Q: What is the target, and where is its site?

A: It is the protein component of ribonuclease P from Aquificota. The site spans helices, strands and loops, with hydrophobic side chains lying among many lysines and arginines.

Q: Here is the target sequence: METLKSPYIRSLLKEGRLIKTDYMIALFRKNNLGRPRFAFIISRKFSKKAVDRNRTKRIIKEALRLYGETLKNMGYDIALIPKKNILGKKTQDLYRDIKLIEKKLEEDAEKIAD

And here is the starting antibody Fv: VH: EVQLVQSGAEVKKPGSSVKVSCKASGYTFNDHLLSWVRQAPGQGLEWMGVILPLNGMTNYAQKFQGRVTITADESTSTAYMELSSLRSEDTAVYYCARLMRDLHGAFAYWGQGTLVTVSS VL: NFMLTQPHSVSESPGKTVTISCTRSSGSFRKNPAQWYQQRPGSAPTTVIYENSERMSGVPDRFSGSIDSSSNSASLTISGLKTEDEADYYCQSFDSSVPPVVFGGGTKLTVL

Co-folded model of the target and the binder:
Amino acid sequence: METLKSPYIRSLLKEGRLIKTDYMIALFRKNNLGRPRFAFIISRKFSKKAVDRNRTKRIIKEALRLYGETLKNMGYDIALIPKKNILGKKTQDLYRDIKLIEKKLEEDAEKIAD
Amino acid sequence: EVQLVQSGAEVKKPGSSVKVSCKASGYTFNDHLLSWVRQAPGQGLEWMGVILPLNGMTNYAQKFQGRVTITADESTSTAYMELSSLRSEDTAVYYCARLMRDLHGAFAYWGQGTLVTVSS
Amino acid sequence: NFMLTQPHSVSESPGKTVTISCTRSSGSFRKNPAQWYQQRPGSAPTTVIYENSERMSGVPDRFSGSIDSSSNSASLTISGLKTEDEADYYCQSFDSSVPPVVFGGGTKLTVL
Repeated sequence: METLKSPYIRSLLKEGRLIKTDYMIALFRKNNLGRPRFAFIISRKFSKKAVDRNRTKRIIKEALRLYGETLKNMGYDIALIPKKNILGKKTQDLYRDIKLIEKKLEEDAEKIAD
Repeated sequence: EVQLVQSGAEVKKPGSSVKVSCKASGYTFNDHLLSWVRQAPGQGLEWMGVILPLNGMTNYAQKFQGRVTITADESTSTAYMELSSLRSEDTAVYYCARLMRDLHGAFAYWGQGTLVTVSS
Repeated sequence: NFMLTQPHSVSESPGKTVTISCTRSSGSFRKNPAQWYQQRPGSAPTTVIYENSERMSGVPDRFSGSIDSSSNSASLTISGLKTEDEADYYCQSFDSSVPPVVFGGGTKLTVL
């Protein structure tokens, strides 16, 4: 899973493009790589406990691996930002979130096509 | 119904700072991007910066980098824009604006505007 | 950074059609759509067109938007012009490369 570099993360805010899901939001933009790059923005404001932040990152990454089959072939830079209600959830609880992200990015890709 | 209600007009002296508030209602404040846009008298619209209230992450236009601070208070659903080292050319109406729900990058909802006058 | 260029002013008679252009210096409106705002004196802007051609709810169908890839431009067209359409009109877009949300300089529409 390729990492989105720090200088580009804040630039995603300018796009005004986001996907709201049950447990996270995704900021995104098209890239020209033919493959995704991910950032996981999990701050101390989300949780002061490093255990919570690390576990949250792990379950999101695992959900991407298990459920994000279409995402693996999409040329998007994506920043994933958990909502507080993700605390206590399991990888399988993120299925709908990942599928919604895939659906919205597929719709966005169709709009960009000439 | 989405509403953005801003604080009242202010008169400031050069070199001082101003902090304008924008209270949001009718939507989930934390998970929508909120921008600040200004308009000098007789001039066009100028984007200043954006915040994601969920985590406080911001991006500022280069022109304002170092002078602008955008913050959000989740508990009151209120965003703030603070502009420091004011000059006469900072006299403008300042708007908060929220993007459309459907991922389109348009500013569908605007506050009523706050006139800030910088004069000696 | 890219720029959006609009004419400073346009004028036309009631009942006629006017077109306000917005030329993009780089990038494309297919990837980063044009938004159009109307602003009457003393009021906040209101959205008229988004996503190049979609009308905001409550906007009359005599307002339309389009893009032209060959000239890298967006257009706002107002048919059946009414005196109430007299306002400033701004285009807006964005770019993912390294820049802010960008507004055009605005076009003053006068209905004579």

How should I read the trials?

A: All structures and binding outcomes here are computed, not measured. Each trial edits the best design so far, called the reference, and is compared with it. Binder residues are marked VH or VL, and all others are the target's. Numbering is sequential along each chain.

Q: What does VL P100D, in CDR-L3, do?

A: Predicted affinity rises, and this variant becomes the reference. Proline and aspartate both only graze target K14, and VH N59 loses its packing there, so the contacts do not explain the gain. A negative charge may simply suit this basic surface.

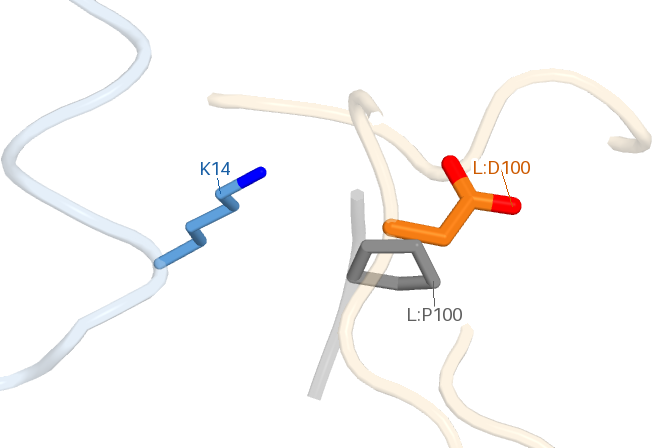
VL P100D beside target K14, with the old side chain gray, the new one orange and target residues blue. Each close-up shows one of several predicted models, with close polar atoms joined by dashes; only those that persist from model to model count as bonds in the text.

Q: And next door, VL P99E?

A: It is predicted to stabilize the complex and is carried forward. Where the reference's proline only brushes target K14, glutamate makes a backbone hydrogen bond to it and a salt bridge with target R29. VH N59 and VL F94 also settle against K14, although VL V98 loses its backbone bond there. The new charge pair is a likely source of the gain.

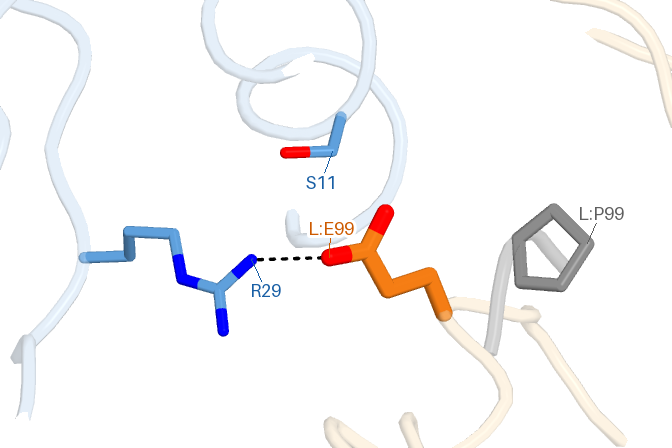
VL P99E with target S11 and R29, the old binder laid onto the new pose.

Q: How does VL V101K fare in the same loop?

A: Predicted affinity is about unchanged, so the reference stays. Valine rests against target K14, whereas lysine hydrogen-bonds to its backbone. Trading packing for a polar contact appears to come out even.

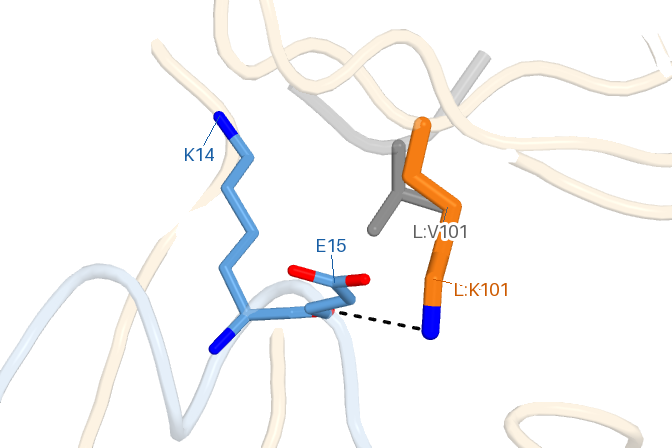
VL V101K with target K14 and E15.

Q: What about VH H104L, in CDR-H3, together with VL E99V?

A: The pair underperforms in silico. VH position 104 stays at the fringe of the interface, near target G16. The valine keeps the backbone bond to K14 and meets S11, but cannot form the salt bridge with R29. That loss is a plausible cause, though the trial does not separate the edits.

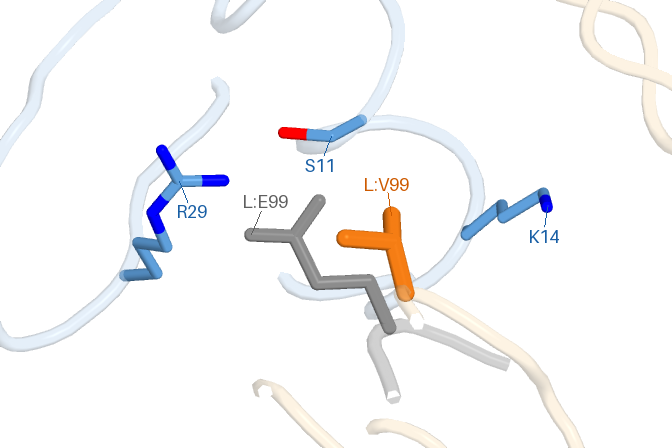
VL E99V with target S11, K14 and R29.

Q: What happens with VL D100Y?

A: The design is less likely to bind, by the model. Aspartate lies just within reach of target K14, while tyrosine finds no lasting contact. Since aspartate is preferred to both proline and tyrosine, its charge may help even at a distance.

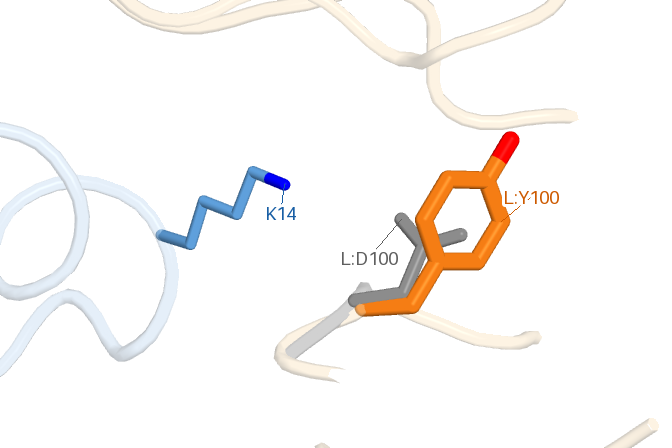
VL D100Y with target K14.

Q: How about VH D31Q in CDR-H1 with VH P53W in CDR-H2?

A: Predicted affinity falls. The aspartate forms salt bridges with target K20 and K83. Glutamine lies against both and I25, and hydrogen-bonds to K83, but offers no countercharge. Tryptophan, meanwhile, loses the proline's backbone hydrogen bond to K45 and hardly meets that residue. Either edit could be responsible.

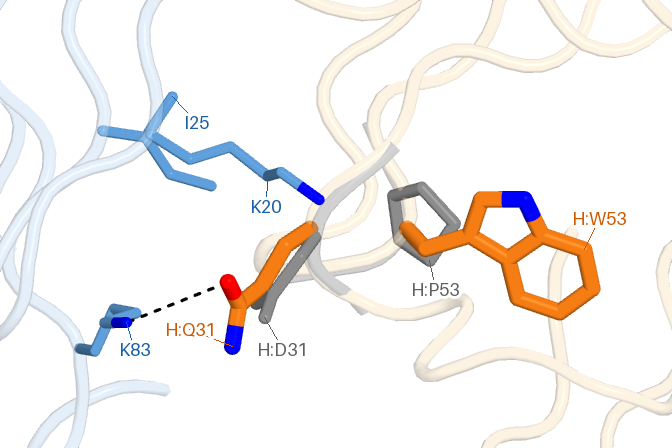
VH D31Q and VH P53W with target K20, I25 and K83.

Q: And VH D31K with VL E51Q, in CDR-L2?

A: Together they are predicted to destabilize the complex severely. Lysine gives up the salt bridges to target K20 and K83 and puts a positive charge close to K83. The VL glutamine loses the salt bridge to R17 and only skims K111. Repulsion on top of lost attraction may explain the size of the drop, but each edit's share is unknown.

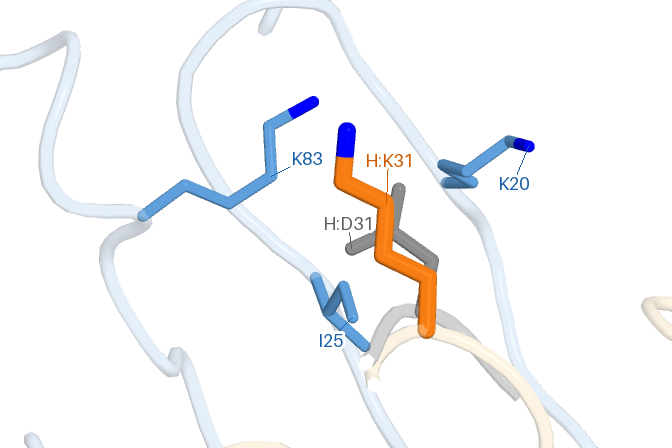
VH D31K with target K20, I25 and K83.

Q: What comes of VH N59L, in CDR-H2?

A: It performs about level with the reference in silico and is not kept. Asparagine hydrogen-bonds to the backbone of target R10 and sits against L13 and K14. Leucine loses that bond but nestles against all of them. Other contacts shift both ways, and the gains seem to offset the losses.

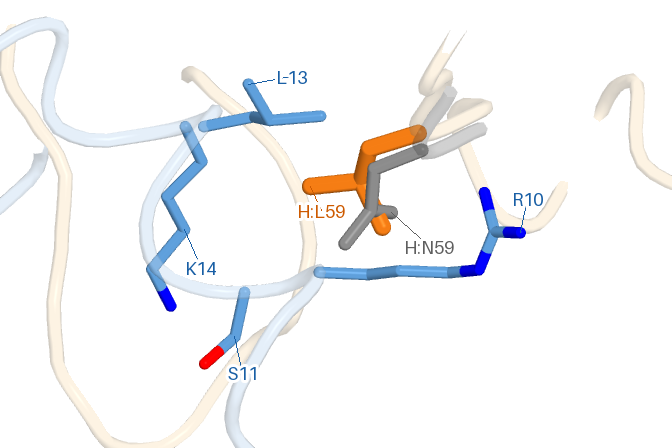
VH N59L with target R10, S11, L13 and K14.

Q: What if VH D102W, in CDR-H3, is combined with VL F94I, in CDR-L3?

A: That variant underperforms in silico. VH D102 shares a backbone-to-backbone hydrogen bond with target L18, on a strand. Tryptophan loses it and instead lies against target I19, L100 and K104. Isoleucine keeps the phenylalanine's contact with E15 but not with K14. The added bulk apparently fails to repay the combined losses.

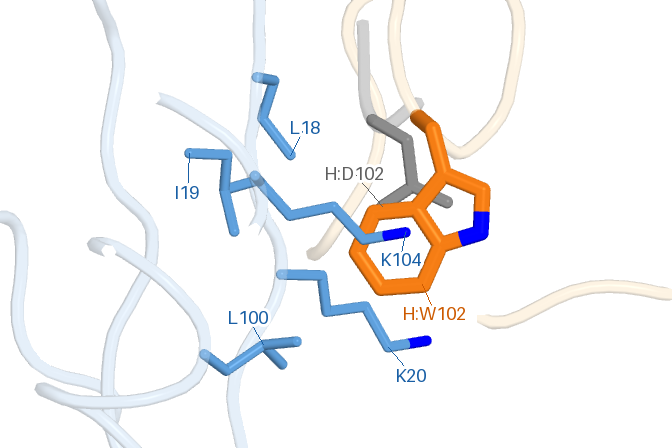
VH D102W with target L18, I19, K20, L100 and K104.

Q: What does VL F94L do alone?

A: Predicted affinity falls. The aromatic ring lies against target K14 and E15, which leucine scarcely reaches. VL D100 gains a salt bridge with K14, but VL E99 loses its backbone bond there and sits near the like-charged E15. The ring probably both fills this space and helps position the loop.

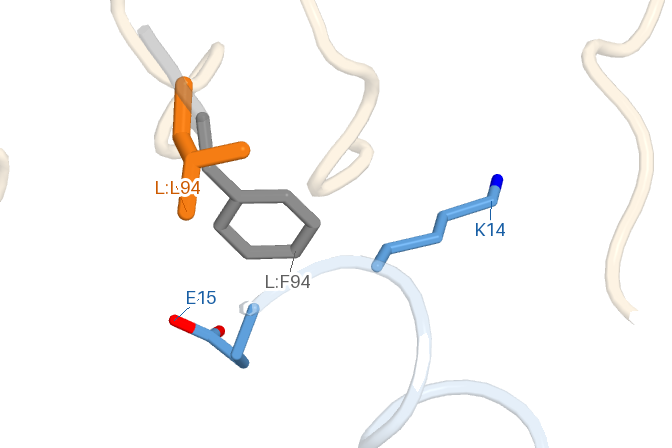
VL F94L with target K14 and E15.

Q: And VH L54W, in CDR-H2?

A: It is far less likely to bind, by the model. Leucine fits against target I25, I81 and K83. Tryptophan leaves the isoleucines, lying along K83 and K84 and making hydrogen bonds with K45 and the backbone of P82. It seems too large for the hydrophobic patch, and the new polar contacts do not compensate.

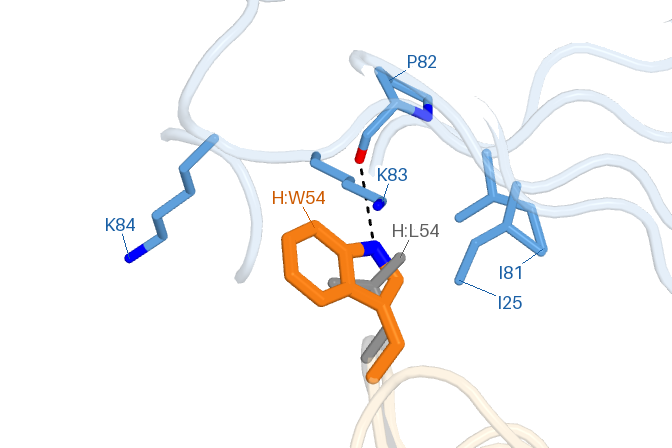
VH L54W with target I25, I81, P82, K83 and K84.

Q: How does VH L52F, also in CDR-H2, do with VH D102Y?

A: The pair underperforms in silico by a wide margin. Leucine sits loosely by target L13, I25 and I81, and phenylalanine presses closer to the isoleucines. Tyrosine meets I19 and K20 and bonds to the K20 backbone, but the backbone pairing with L18 disappears, as it does with tryptophan. That loss or crowding by the phenylalanine could be the cause.

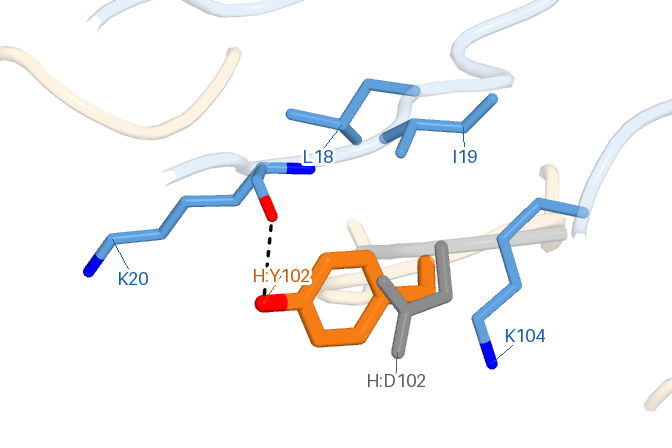
VH D102Y with target L18, I19, K20 and K104.

Q: What about VH R101P with VH L103T, both in CDR-H3?

A: This variant outperforms the reference in silico and replaces it. Arginine holds a positive charge near target K20, whereas proline fits against L18 and K20 without one. Threonine gives up leucine's backbone bond to R17 and its packing with F28, K104 and D108. Elsewhere, VH H32 gains a hydrogen bond to K20 and VH D102 meets K104, while VL E51 loses its salt bridge. Relief of repulsion may outweigh the losses, but neither edit is tested alone.

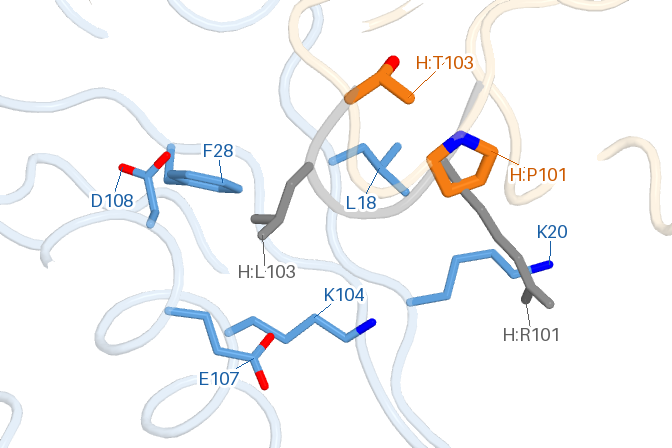
VH R101P and VH L103T with target L18, K20, F28, K104, E107 and D108.

Q: What is the effect of VH L52D?

A: Predicted affinity falls steeply. In this reference, leucine rests against target I25. The variant cannot be placed reliably on the target, so its contacts are unknown. Burying a charge beside hydrophobic side chains is presumably costly.

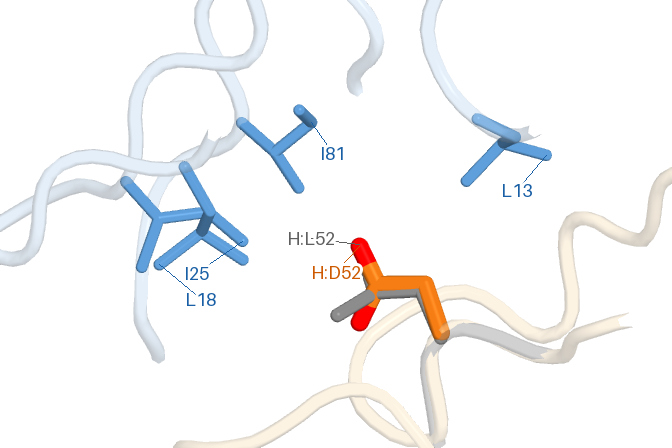
VH L52D with target L13, L18, I25 and I81, the variant laid onto the earlier design's pose.

Q: And VH L99Y, in CDR-H3?

A: It is predicted to destabilize the complex. Tyrosine sits more snugly against target G16 than leucine does, and new contacts appear elsewhere, including a hydrogen bond from VH H104 to D108. However, packing is lost between VH D31 and K20, VH L54 and K83, and VH P101 and L18. The larger ring may push neighboring loops out of position.

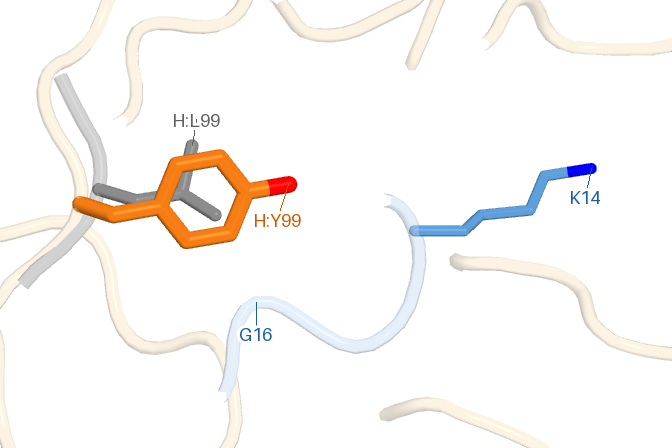
VH L99Y with target K14 and G16.

Q: How do VH N59E and VL F94D fare together?

A: By the model, binding becomes less likely. Glutamate lies against target R10, L13 and K14 but lacks asparagine's bond to the R10 backbone. Aspartate makes only glancing contact with K14 and E15. Losing the ring is a reasonable suspect, given VL F94L, although the glutamate may contribute.

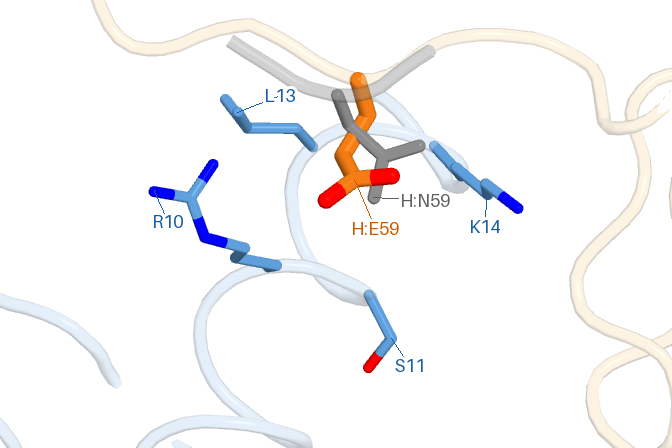
VH N59E with target R10, S11, L13 and K14.

Q: Which design is the best overall?

A: The one carrying VL P99E, VL P100D, VH R101P and VH L103T. It far outperforms the start in silico, and its interface is predicted with confidence. Its sequence is: VH: EVQLVQSGAEVKKPGSSVKVSCKASGYTFNDHLLSWVRQAPGQGLEWMGVILPLNGMTNYAQKFQGRVTITADESTSTAYMELSSLRSEDTAVYYCARLMPDTHGAFAYWGQGTLVTVSS VL: NFMLTQPHSVSESPGKTVTISCTRSSGSFRKNPAQWYQQRPGSAPTTVIYENSERMSGVPDRFSGSIDSSSNSASLTISGLKTEDEADYYCQSFDSSVEDVVFGGGTKLTVL

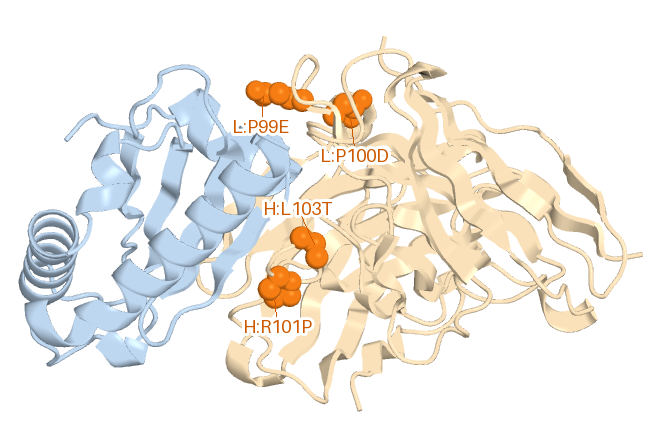
The whole final complex, with the target pale blue, the binder pale orange and side chains that differ from the start as orange spheres.

Q: So what does this target want from a binder?

A: The predictions favor acidic side chains facing its basic ones: VH D31 at target K83, VL E99 at R29, VH D102 at K104 and, more loosely, VL D100 near K14. On the hydrophobic patch around I25 and I81 they favor leucines at VH 52 and 54, with VH V50 and VH M57 covering nearby L13. They also favor the aromatic VL F94 against K14 and E15, and a CDR-H3 that pairs its backbone with L18, with VH P101 and VH T103 supported only as a pair. VH 59 tolerates leucine, and VL 101 tolerates lysine.

The predictions argue against charge at VH 52, large rings at VH 54 and VH 99, and smaller side chains at VL 94. Less directly, from combined edits, they discourage aromatics at VH 102 and positive charge beside target K20 or K83.